The binder, an antibody Fv, covered a surface of Erwiniaceae ThiS built from helical turns and neighbouring loops, with small hydrophobic side chains set among acidic ones.

Target: MKIELNGIAIETEARTLAELLVEQHIDAGCVASAVNGEFVPRERYSSEPLVAGCRLEVLSPMQGG

Starting design: VH: QVQLVQSGAEVKKPGSSVKVSCKASGYTFTFSLMHWVRQAPGQGLEWIGWIIFGFGRTEYNEKFKGKATITADESTNTAYMELSSLRSEDTAVYYCARQGFYNGIIYWGQGTLVTVSS VL: DIQMTQSPSTLSASVGDRVTITCRSSQSINLNNGHYTYEWYQQKPGKAPKLLIYKASNLQSGVPARFSGSGSGTEFTLTISSLQPDDFATYYCFQARLSGATFGQGTKVEVK

The two are predicted to dock like this:
């Protein structure tokens, strides 16, 4: 399945946002996420479906420095 | 810091089953991935499967489908691996192993020796 | 499932030698997509494995700089630039994706 993560096209086996974060080795406790421009609260990560062509933004507000 | 503590060694007869536990401590998990890996005496590492804490998705090595069952109790931060229909070739050290954030598997349990003998 | 084959199975070497271990996969592993991981592990008798290299070429914290990893596609290598006494051990390649994971069969590095 092809999706866009932070502006970059990737292939993934993830079916939900939580699985994508695991696949990408991203700590779900340290990020904020949006799917197609809509904020996803952390409690929905394990049930939030990913579909082909979706645009995922995953941001860590404290990592910029 | 993460620690993984496994249940003690077991001696089992062929045809029985065994359930190995792996208790994680050191922090609260958010969708962490736990592997199970075995190593028979004098042999290499063999991946059994994984579970994702938080929602319990599992994946198995095809060799272990129908033989291994991986579960978790998130309230106690404990993963389990049950192996059924034990045979002598299932004699091995069984490891739980947790993937670190941003890298590979950096947290390993101490191993649990399971001996299957008549 | 992806098959992983290491070569050599056993390697005799002396302190100071340059050591190269090769791992070949039954299918191409593309690390640029985030879809796969690729790691190298060191194991000594009676101990759990220790992570050396992740994402094929990234050195894990606390691992000596003499260890390096490289490769792409179906062939990846672990190199020890100057073997030290602590480096006599068994080494495993490992790939993972959400649908499964595989260890190579291992390479034992022994004193010549």

Numbering ran sequentially along each chain, and residues belong to the target unless marked VH or VL. All structures were modelled, and every verdict on binding came from a prediction rather than a measurement.

## Variant 1

VL L98N replaced a CDR-L3 leucine that packed on E13, A14, E19 and E23 and hydrogen-bonded to E13 through its backbone. The modelled interaction got much weaker, and no reliable pose emerged. A shorter, polar side chain probably could not replace the leucine's packing.

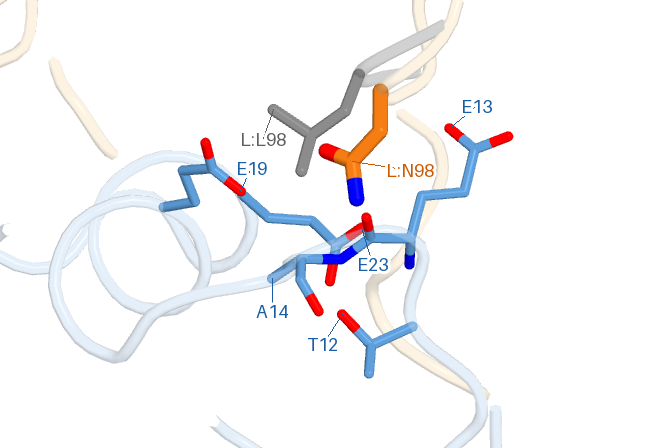
VL L98N is overlaid on the earlier pose near E13, A14, E19 and E23, with the old side chain gray, the new one orange and target residues blue. Throughout, dashed lines are the polar contacts of just the one model drawn; the text counts only contacts that most of the models share.

## Variant 2

VH R57W changed a CDR-H2 arginine that formed a salt bridge with E19 and lay against the like-charged R15. The predicted effect was strongly negative. The complex could not be placed with confidence, which suggested that pairing with E19 outweighed any repulsion from R15.

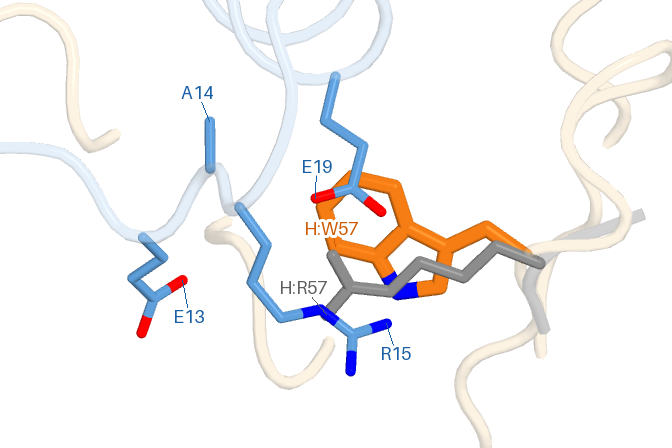
VH R57W is superimposed on the earlier pose beside R15 and E19.

## Variant 3

VH R57F + VH F101L altered the same arginine and a CDR-H3 phenylalanine resting on I26 and D27. This variant badly underperformed in silico, again without a trustworthy pose. Losing the salt bridge could have been enough, so little was learned about VH L101.

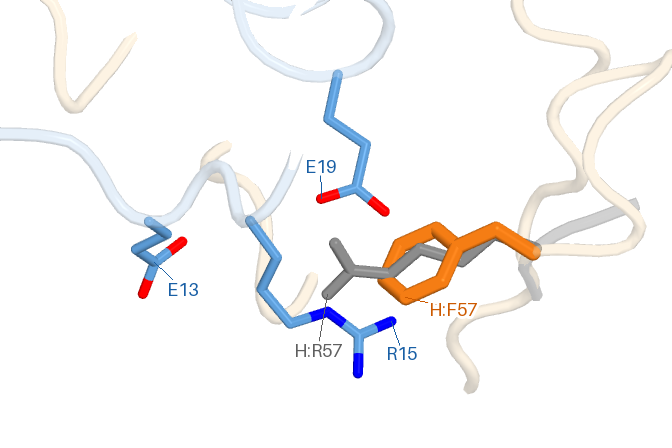
VH R57F is laid onto the earlier pose near E13, R15 and E19.

## Variant 4

VH I52L + VL H35N changed a CDR-H2 contact with V22 and a CDR-L1 contact with E13. The pair was expected to reduce affinity. VH L52 packed on E19 instead, and VL N35 hydrogen-bonded to the E11 backbone. VH F55 lost A18, and VH Q99 lost its hydrogen bond to H25. Poorer coverage of A18 and V22 may have mattered, though neither substitution was tested alone.

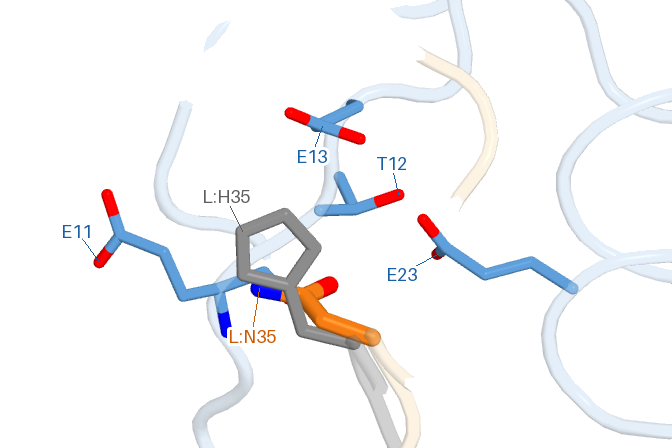
VL H35N is shown with E11, T12, E13 and E23.

## Variant 5

VL Y36F removed the hydroxyl from a CDR-L1 tyrosine with no steady target contact. The predicted effect was positive, and this became the working design. The phenylalanine made no steady contact either, while VL H35 gained T12 and VL T37 lost H25. The loop may have settled differently, but the contacts did not explain the gain.

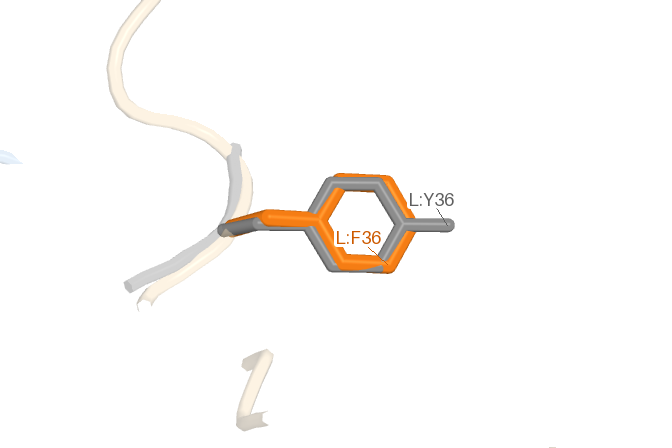
VL Y36F is shown with no target residue near enough to draw.

## Variant 6

VH F55L + VH F101T replaced two aromatic rings, the first packed on A18, E19 and S46, the second on I26 and D27. The modelled interaction got stronger, and both substitutions were carried forward.

VH L55 kept A18 and S46, whereas VH T101 only grazed H25. In CDR-H1, VH Y27 gained packing and a hydrogen bond with D27, and VH F29 reached H25. VH F31 lost S46, and VH Y102 lost its backbone bond to H25. Less bulk perhaps let CDR-H1 approach the target loop, though the credit could not be divided.

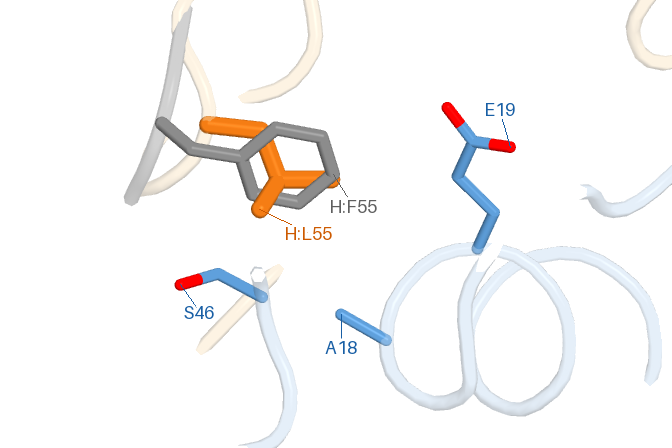
VH F55L is shown against A18, E19 and S46.

## Variant 7

VH F29K + VH Q99Y changed a phenylalanine lying on H25, I26 and D27 and a CDR-H3 glutamine that now only brushed H25. The variant outperformed the working design in silico and replaced it.

VH K29 packed on D27 and VH Y99 on H25, while a few contacts disappeared, including VL L98 with E19. Lysine plausibly suited the acidic D27, although no salt bridge appeared, and tyrosine offered H25 a broad ring. Either could have driven the gain.

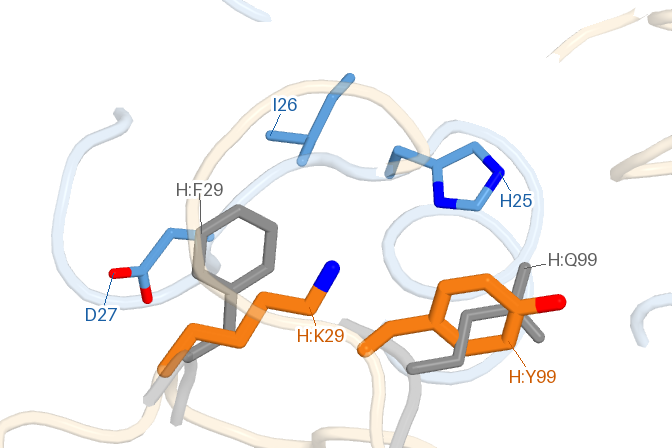
VH F29K and VH Q99Y are shown with H25, I26 and D27.

## Variant 8

VL N32R lengthened a CDR-L1 residue in faint contact with I10 and E11. Predicted affinity was essentially unchanged, and the substitution was not kept. The arginine merely skimmed I8, I10 and E11, apparently too peripheral for its charge to count.

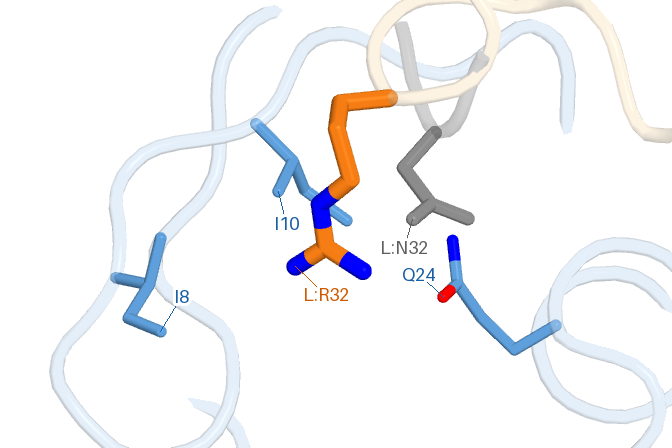
VL N32R is shown near I8, I10 and Q24.

## Variant 9

VH F31S + VL G34S changed a ring packed on A18, A28 and Y45 and a glycine hydrogen-bonded to E11, backbone to backbone. Together they were expected to reduce affinity sharply. The pose shifted, leaving VH S31 barely on V22 and VL S34 barely on E11. VH Y27 and VH T30 lost their bonds to D27. New CDR-L1 contacts evidently did not compensate for losing both the aromatic packing and the glycine's bond.

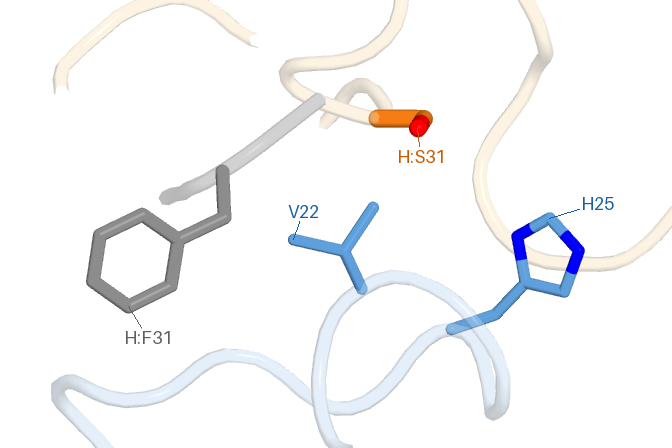
VH F31S is shown near V22 and H25, with the old binder laid onto the new pose.

## Variant 10

VH F31M + VH Y99Q replaced the same phenylalanine and returned the tyrosine on H25 to glutamine. The modelled interaction weakened greatly. VH M31 reached only A18, VH Q99 scarcely met H25, and the VL G34 bond to E11 disappeared. A flexible methionine seemed unable to span the patch as the ring had, but the reversion may have contributed too.

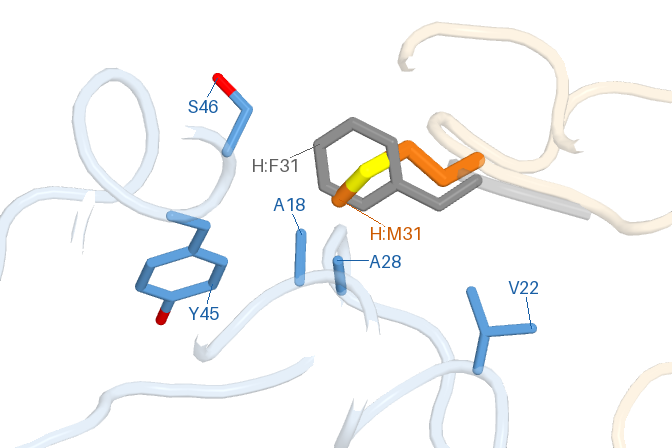
VH F31M is shown among A18, V22, A28, Y45 and S46.

## Variant 11

VH L33M + VH G104N changed a CDR-H1 leucine on V22 and a CDR-H3 glycine just touching H25. The variant underperformed in silico. VH M33 still packed on V22, and VH N104 made no steady contact. The losses lay in CDR-L1: VL G34 released E11, and VL F36 released E23 and H25, which it had come to contact in the working design. The harm may therefore have been indirect.

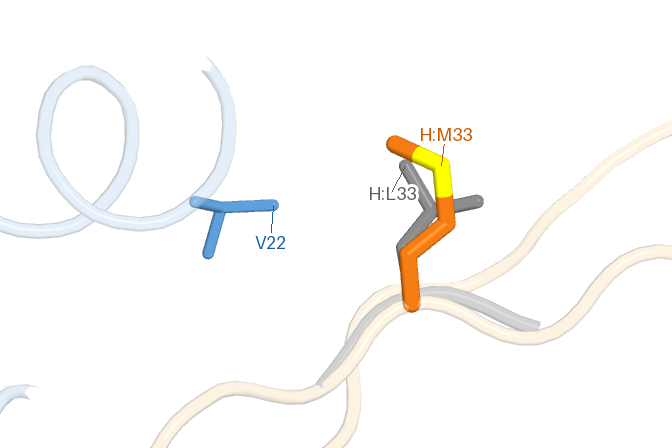
VH L33M is shown beside V22.

## Variant 12

VH L55W + VH N103D enlarged the leucine on A18 and S46 and put a negative charge on a CDR-H3 residue at the fringe of H25. The predicted effect was negative. VH W55 added E19 to its contacts, and VH D103 stayed marginal, so lost contacts were not the explanation. The large ring may have fitted poorly, or the acidic surface may have disfavored aspartate.

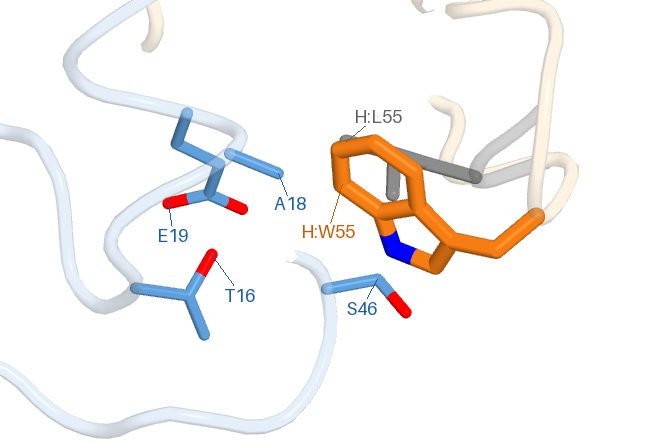
VH L55W is shown with T16, A18, E19 and S46.

## Variant 13

VH R57D + VL G34H reversed the charge paired with E19 and added bulk to the glycine bonded to E11. Predicted affinity fell steeply, and no dependable pose remained. Aspartate would likely repel E19, and histidine may have distorted CDR-L1.

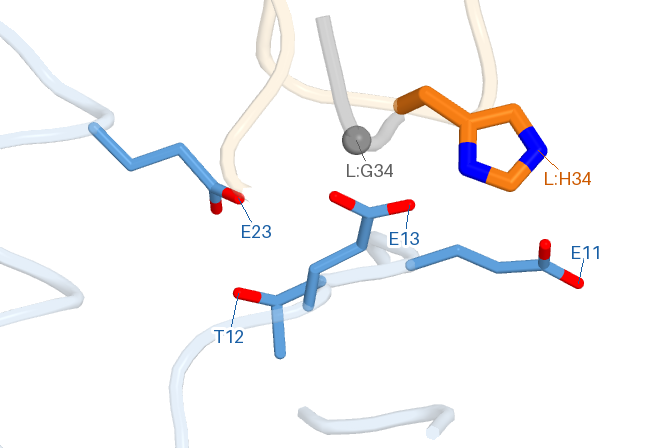
VL G34H is overlaid on the earlier pose near E11, T12, E13 and E23.

## Variant 14

VL N32Y + VL R97H changed the asparagine grazing I10 and E11 and a CDR-L3 arginine that now formed a salt bridge with E13. The modelled interaction became far weaker. VL Y32 had no steady contact, VL H97 made only a hydrogen bond to E13, and the backbone bonds of VL G34 and VL F36 were lost. Losing the charge pair was a likely cause, although the tyrosine could also have disturbed CDR-L1.

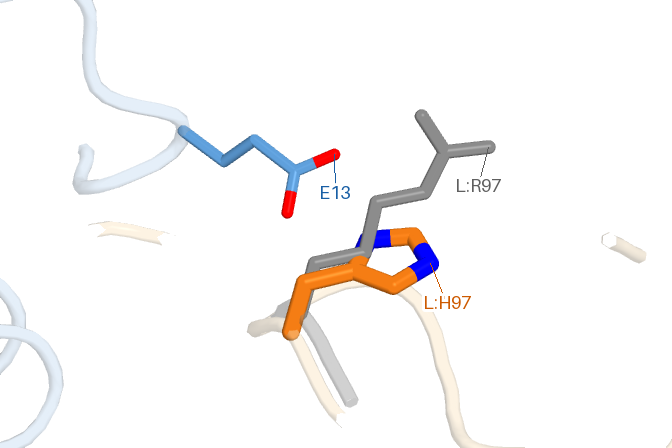
VL R97H is shown beside E13.

## Variant 15

VH L33P + VH R57H replaced the leucine on V22 and the arginine paired with E19. The predicted effect was large and negative. VH P33 still touched V22 and VH H57 hydrogen-bonded to E19, but VL G34 and VL F36 lost their backbone bonds. Mostly neutral histidine was probably a poor stand-in for arginine, and proline may have strained its own backbone.

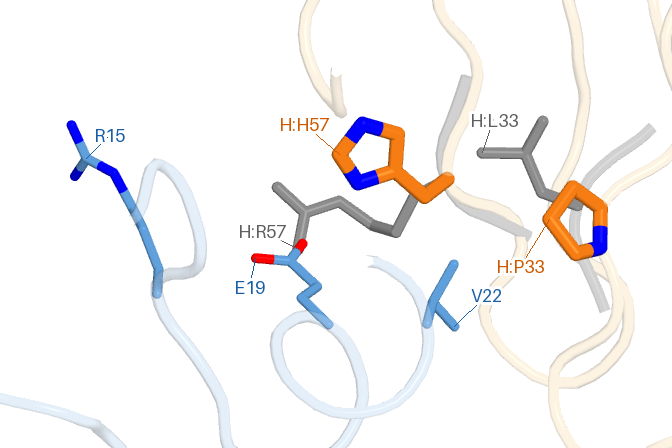
VH R57H and VH L33P are shown with R15, E19 and V22.

## The resulting design

Variant 7 was the best overall, carrying VH F29K + VH F55L + VH Q99Y + VH F101T + VL Y36F. It had a confidently modelled interface and was expected to bind far more strongly than the starting design.

Final design: VH: QVQLVQSGAEVKKPGSSVKVSCKASGYTKTFSLMHWVRQAPGQGLEWIGWIIFGLGRTEYNEKFKGKATITADESTNTAYMELSSLRSEDTAVYYCARYGTYNGIIYWGQGTLVTVSS VL: DIQMTQSPSTLSASVGDRVTITCRSSQSINLNNGHFTYEWYQQKPGKAPKLLIYKASNLQSGVPARFSGSGSGTEFTLTISSLQPDDFATYYCFQARLSGATFGQGTKVEVK

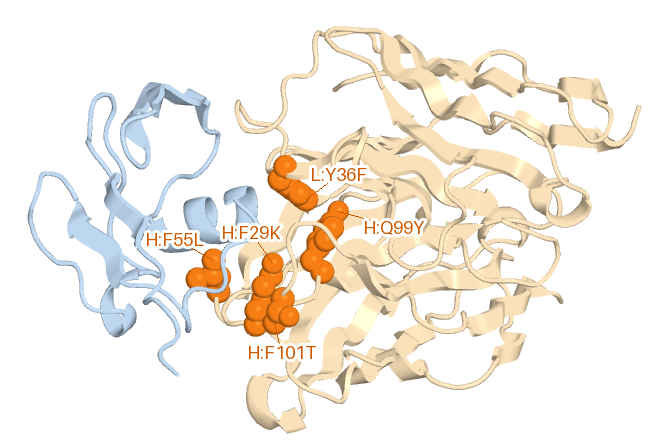
The whole final complex is shown with the target pale blue, the binder pale orange and side chains that differ from the start as orange spheres.

## What the predictions favor

The predictions favored arginines facing the target's glutamates: VH R57 at E19 and VL R97 at E13. They also favored hydrophobic packing, with VL L98 beside A14, the VH F31 ring across A18, A28 and Y45, VH L33 and VH I52 on V22, and VH L55 on A18 and S46. Around H25 and D27, the preferred combination was aromatic VH Y99, basic VH K29 and small VH T101. In CDR-L1, VL G34 and VL F36 supplied backbone bonds to E11 and H25.

The clearest things to avoid, each shown by a single substitution, were asparagine at VL 98 and tryptophan at VH 57. Paired substitutions also argued, less directly, against other replacements of the two arginines, removing the VH F31 ring, or adding a side chain at VL G34. Extra bulk or charge at the rim brought no predicted benefit.